# Designing a minibinder against an Aha1-like domain

A phenylalanine juts from a helix of our target, ringed by side chains of the starting design, a 64-residue minibinder. The target is an Activator of Hsp90 ATPase homologue 1/2-like C-terminal domain-containing protein.

Target sequence: MGHNIYFDLYINASKQQVFDAFCLPEHLNSWWTLKSSGQPELGATYNLNFTDTYNWFAKVSDIKPNEHFYLKMVNSDNDWMSTTFGITLEEDNNRTLVKFSHINWLENNHHYRFSAFCWSQLLQGLKNYIEKDIIIPFEKRN

Starting binder: SVVDEFKEYLENGDVDKLSPEEISEKFNKVELSKEEIREFIEILEDIPDPMAEAIIESLKRKLQ

Predicted structure:
């Protein structure tokens, strides 16, 4: 049995705006990663770059434009290796309900709980980025 | 203290009880003393994660 992280939040934007902000590298590099690359296509490889030493790879495991997007980790050199994360989007009264998940953690340990904490901060950053065009320096995004 | 609360969360916390808004409010309202900063760095040093590394770098600048 694996461990999971779930967050729901409302963003005052269209599903397309949220989808693009979550998966397009130019947006990822504004709210989460430092120098990521990739294409939002099934089976495509994303490079999730954070620092010179932290340079992770993931593959798009499930995607439906403007509806859902998931990345399965391929290389991270840590506990993320077994996991999949992403979003499912629902329209709600001219805003989007974002259903975030990060699933299949093998252990309920410090890193799992730290990552949940980080996601809570990062998802607020995503909301602020989309709604208010606020871009926080990489070192402050958590 | 906020650092003591964070340490307790990492040790025994419940991921399902986290709220993005509540956590952001807690951490944004508190200025850490230099002793709290050093303790926070010590807690994060054992976590193999790029966000932990980034936080540690930011905290170290506040000690200078």

That phenylalanine is target F114, and its helix also presents H111, R113 and F117. Each candidate below mutates the reference, meaning the best binder so far. Structures and outcomes alike come from computation, not from an assay.

## 1. Y9K/D49P

What's the binding verdict on Y9K/D49P?

Prediction: Unfavorable, with much weaker binding.

In the reference, binder Y9 hydrogen-bonds to target R113, while binder loop residue D49 bonds to target H111 and, through its backbone, Y54. Proline removes the carboxylate and constrains the backbone, which may disrupt the loop. The candidate cannot be placed reliably, so its contacts are unknown.

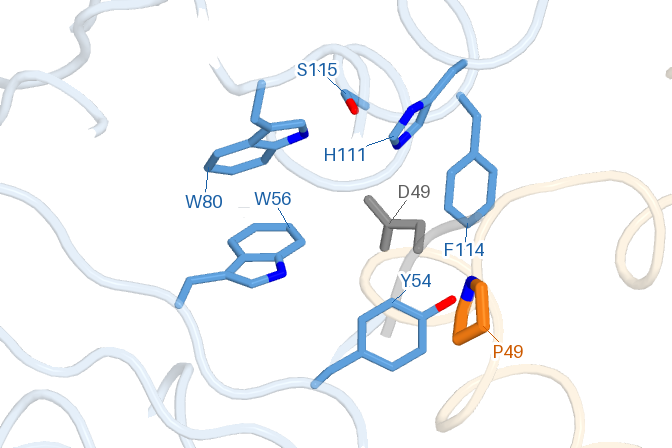
D49P overlaid on the reference pose near target Y54, H111 and F114, with the old side chain gray, the new one orange and target residues blue. Each close-up shows one of several predicted models, with close polar atoms joined by dashes; some don't hold up in repeat predictions, and the text doesn't count them.

## 2. L18Y/E21A

Is L18Y/E21A expected to strengthen or weaken binding?

Prediction: Weaken it greatly.

Binder loop residue L18 rests against target F7 and A116, but tyrosine finds no stable contact. Although A21 in the binder's second helix picks up target F7, binder F6 loses target F114, suggesting a disturbance that spreads.

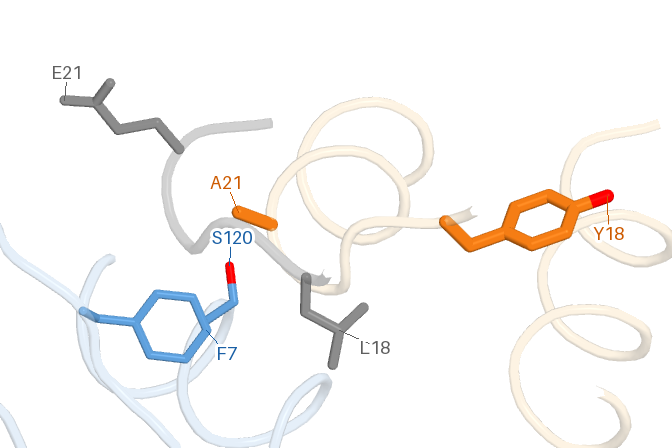
L18Y/E21A near target F7 and S120, with the old binder overlaid on the new pose.

## 3. F6L/G13A

Which way does F6L/G13A shift predicted affinity?

Prediction: Sharply downward.

F6, in the binder's first helix, spans target F114 and F117; leucine reaches only F117, and the binder shifts. Binder position 13 grazes target R113 either way. Losing the aromatic bridge is a plausible cause, though the loop may also need glycine's flexibility.

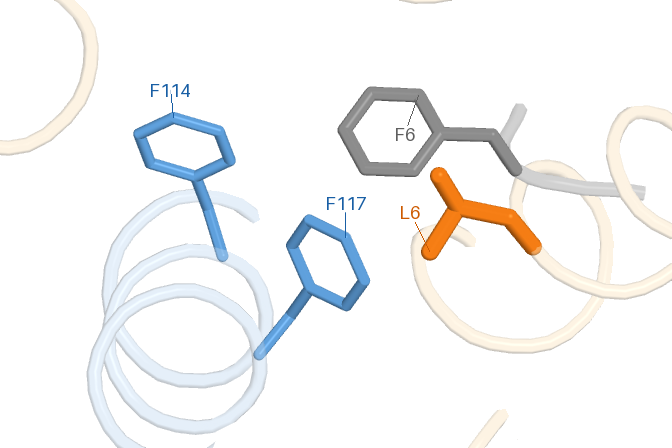
F6L beside target F114 and F117.

## 4. Y9Q/I47H

How does Y9Q/I47H rate as a modification?

Prediction: Very harmful to binding, most likely.

Binder Y9 normally lies along target R113, and binder loop residue I47 against target H111 and F114. More polar replacements may suit these spots poorly, but no trustworthy pose emerges to confirm it.

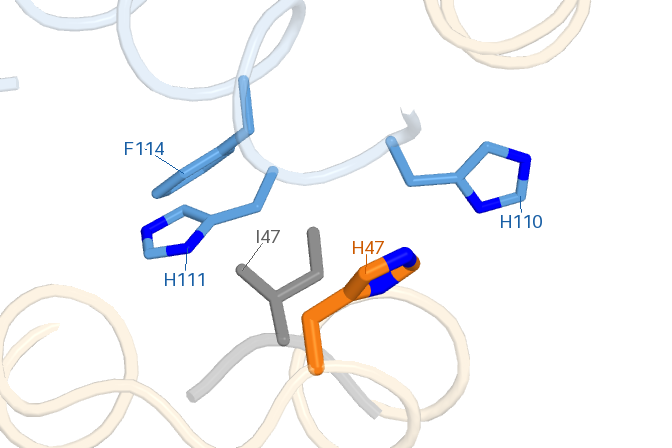
I47H overlaid on the reference pose near target H110, H111 and F114.

## 5. L44R/A52S

Would ordering L44R/A52S give me a better binder?

Prediction: No, a worse one.

Both original residues, in the binder's third and fourth helices, touch target F114. Arginine keeps that contact and hydrogen-bonds to target N142, but serine only skims the ring and binder M51 loses it. The new bond apparently cannot repay the thinner nonpolar packing.

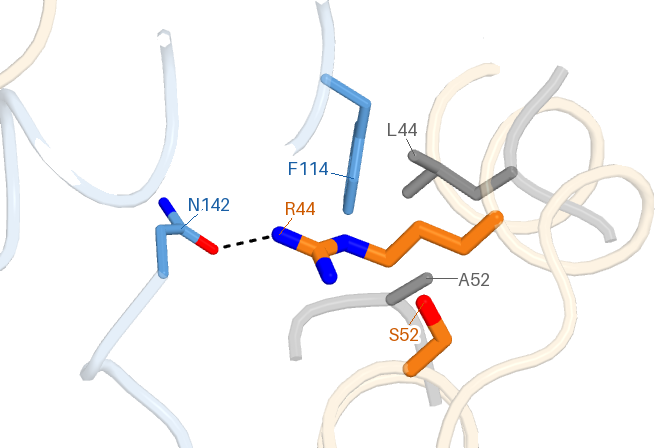
L44R/A52S beside target F114 and N142.

## 6. V15L/L18F

Is V15L/L18F worth pursuing?

Prediction: No, it is expected to bind worse.

Binder V15 nestles among target I5, Y112, R113 and A116. Leucine retains only Y112 and A116, and binder F18 has no lasting partner. Together, the larger side chains may overfill this loop's space.

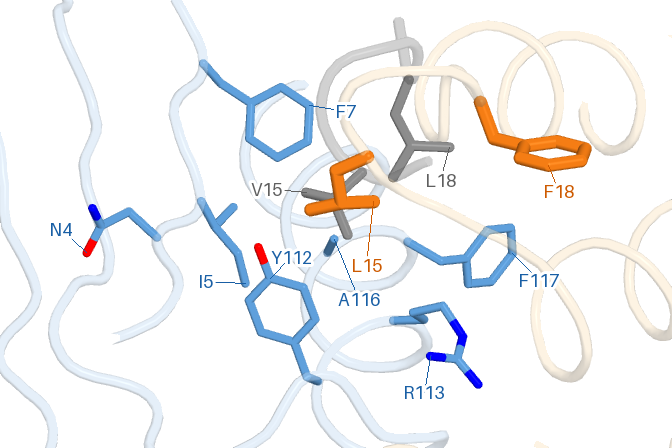
V15L/L18F near target I5, F7, Y112, R113 and A116.

## 7. I23L/D49E

What's the verdict on I23L/D49E?

Prediction: Unfavorable, with far weaker binding.

In the second helix, leucine keeps target F117 but drops Q121. Glutamate still bonds to target H111, yet the backbone bond to target Y54 disappears, binder P48 leaves target N78, and the pose moves. Preserving charge may not be enough when a loop needs a particular geometry.

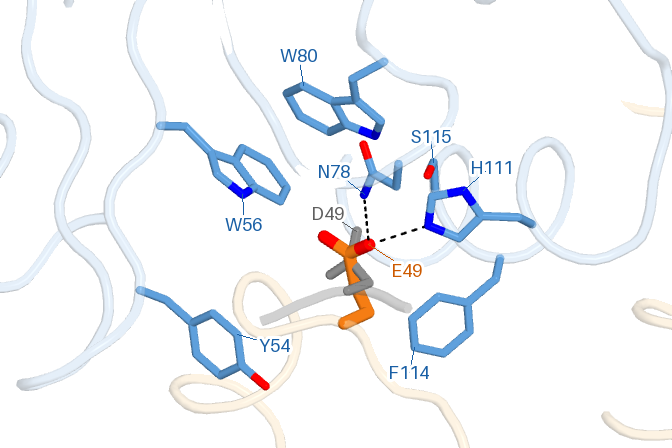
D49E among target Y54, N78, H111 and F114.

## 8. L18N/D49V

Should L18N/D49V strengthen or weaken binding?

Prediction: Weaken it.

Asparagine gives up leucine's contacts with target F7 and A116. Valine still touches target H111 and F114, but aspartate's hydrogen bonds are gone and the binder repositions. Either loss could contribute.

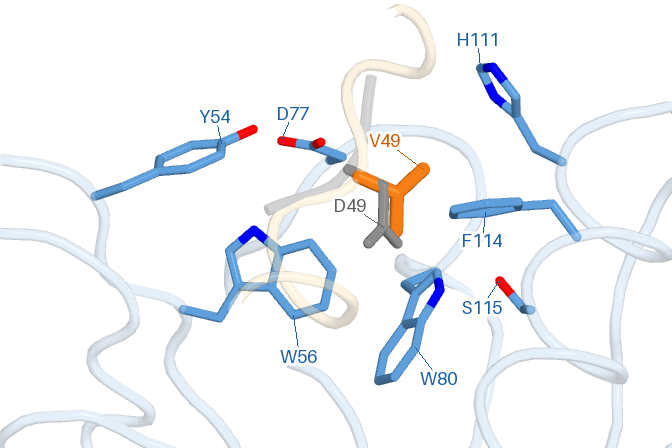
D49V among target Y54, W80, H111 and F114.

## 9. L18F/I23N

In which direction does L18F/I23N move affinity?

Prediction: Downward; affinity likely drops.

Here binder F18 reaches target F7, A116 and F117, while binder N23 hydrogen-bonds to target S120 and Q121. These richer contacts do not explain the decline. One possibility is the cost of burying a polar amide against target F117, where isoleucine sat.

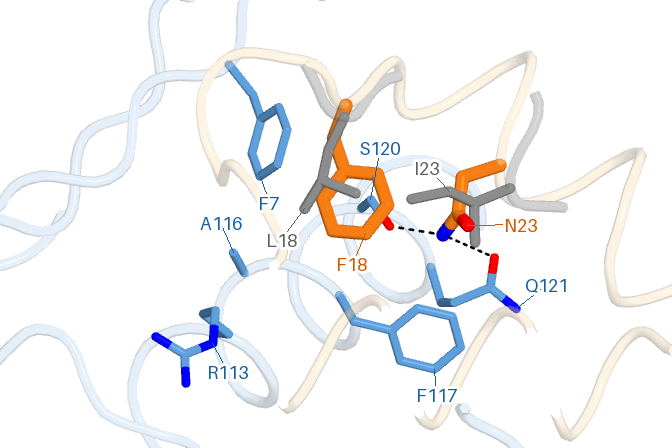
L18F/I23N near target F7, A116, F117, S120 and Q121.

## 10. E11D/A54N

How should we rate E11D/A54N for binding?

Prediction: Beneficial, most likely. This becomes the reference.

In the first helix, binder D11 keeps the backbone bond to target R113 and adds a hydrogen bond to target H110. In the fourth, binder N54 retains alanine's contacts with target F138 and E139 while bonding to the backbone of F138 and R141. Binder G13 also bonds to target R113. The gain plausibly comes from adding polar links around largely intact packing.

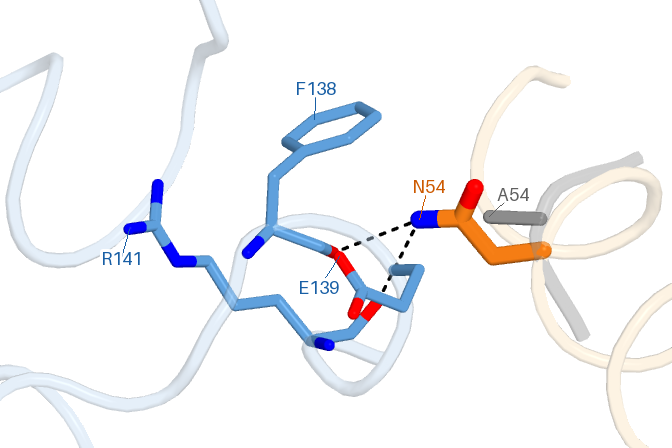
A54N beside target F138, E139 and R141.

## 11. K29F/I55K

Would K29F/I55K give me a better binder than I have now?

Prediction: Yes, a better one. Both mutations carry forward, joining E11D/A54N.

Binder loop residue K29 has no regular partner, whereas phenylalanine meets target F117, a natural aromatic pairing. In the fourth helix, K55 gives up target F114 but stays against polar N142. Either mutation could be responsible. Binder L18 also loses its contacts, so they appear dispensable here.

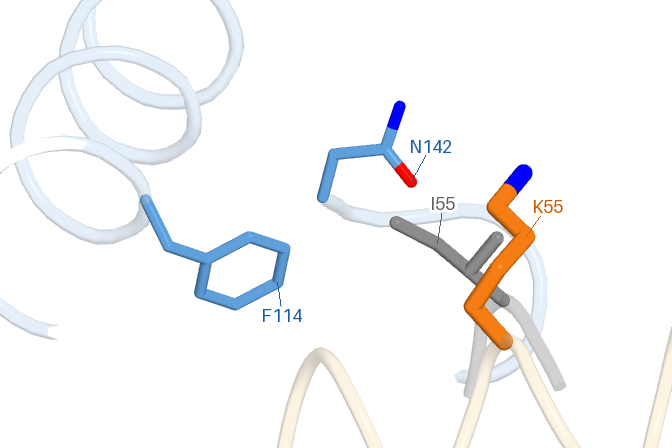
I55K near target F114 and N142.

## 12. Y9F/I23M

Is Y9F/I23M worth following up?

Prediction: Not for binding, which is about unchanged. The reference stays.

Phenylalanine loses tyrosine's bond to the backbone of target R113 but still leans on that residue. Methionine keeps target F117 and S120 while releasing F7. Retained packing, perhaps helped by new bonds from binder P20 and S24 to target Q124, seems sufficient.

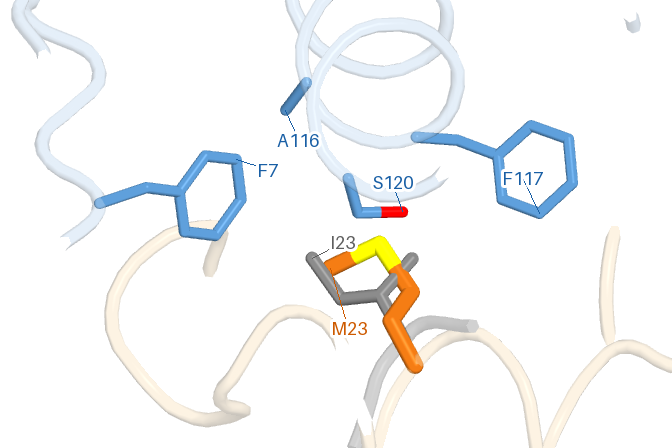
I23M near target F7, A116, F117 and S120.

## 13. L10E/F27Y

What's the binding verdict on L10E/F27Y?

Prediction: Strongly unfavorable.

Binder L10, in the first helix, fits against target H110, R113 and F114. Glutamate merely brushes target N108 and R113, and neighboring binder Y9 and D11 lose hydrogen bonds. Binder Y27 preserves the contact with target F117, making the charge at position 10 the likelier culprit.

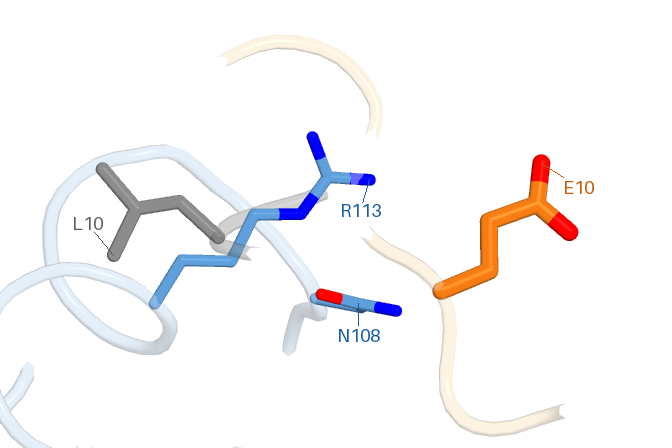
L10E near target N108 and R113, with the old binder overlaid on the new pose.

## 14. P20A/S24A

Is P20A/S24A predicted to strengthen or weaken binding?

Prediction: Neither; binding stays about the same, and the reference is kept.

In the binder's second helix, A20 touches target F7 and S120 just as proline does. Binder A24 forfeits serine's hydrogen bond to target Q121, which apparently contributes little.

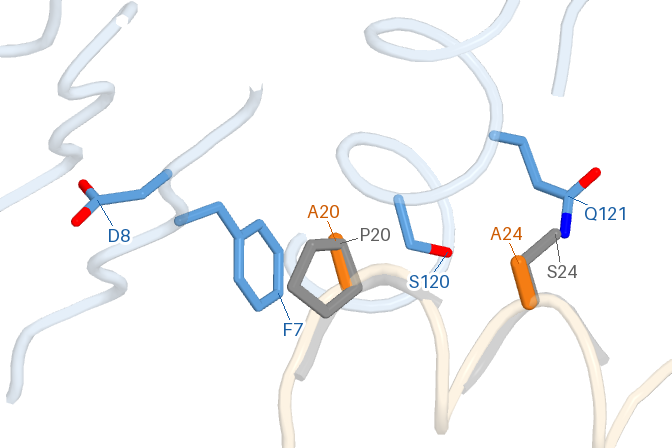
P20A/S24A near target F7, S120 and Q121.

## 15. N12Q/A52E

Which way does N12Q/A52E push affinity?

Prediction: Steeply downward.

Binder position 12 scarcely meets target R113 before or after. Binder A52, however, sits against target F114, and glutamate loses that contact, as does binder M51. Like candidate 5, this suggests that position 52 needs a small, nonpolar side chain.

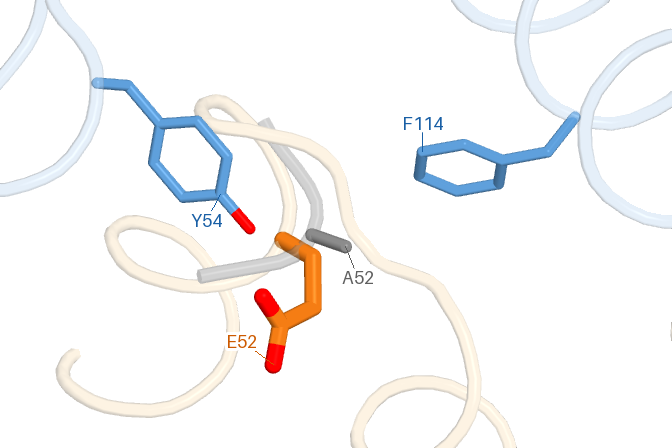
A52E near target Y54 and F114.

## 16. V30K/N54V

How does V30K/N54V rate for binding?

Prediction: Neutral, most likely, so the reference stands.

Binder loop position 30 makes no persistent contact either way. Valine loses asparagine's bond to the backbone of target F138 but still rests on F138 and E139, suggesting that packing can suffice there.

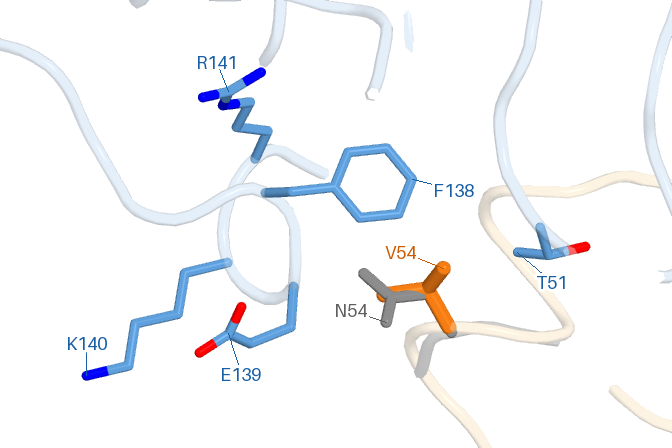
N54V near target F138, E139 and R141.

## What this target wants

The best design is candidate 11, which carries E11D/K29F/A54N/I55K. It is predicted to bind better than the start, with a confidently modelled interface.

Final binder: SVVDEFKEYLDNGDVDKLSPEEISEKFNFVELSKEEIREFIEILEDIPDPMAENKIESLKRKLQ

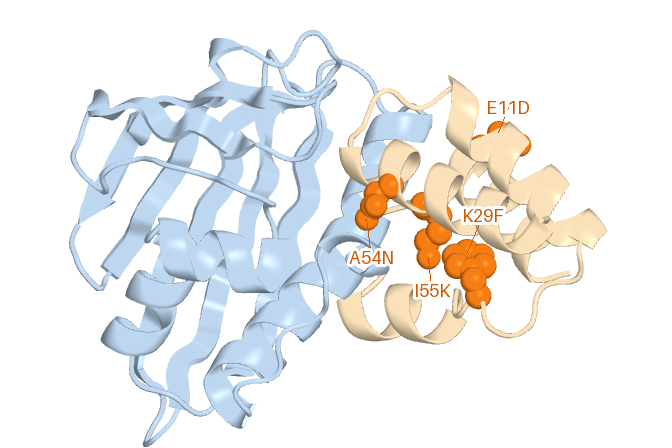
The final complex, with the target pale blue, the binder pale orange and the E11D/K29F/A54N/I55K side chains as orange spheres.

Because mutations come in pairs, lessons about single positions remain inferences. The predictions favor nonpolar cover for two target rings: binder F6, L10, L44, I47, M51 and a small A52 around F114, and binder F6, I23, F27 and F29 around F117. Binder V15 adds a compact fit beside target A116.

Around that core they favor well-placed hydrogen bonds, from binder D49 to target H111 and Y54, and from binder D11 to target H110 and R113. There is latitude in the binder for phenylalanine at 9, alanine at 20 and 24, methionine at 23, valine at 54 and lysine at 55.

They argue against replacing binder D49, shrinking F6, enlarging 15 and 18 together, or putting polar or charged side chains at 10, 44, 47 or 52, where the binder closes around target F114.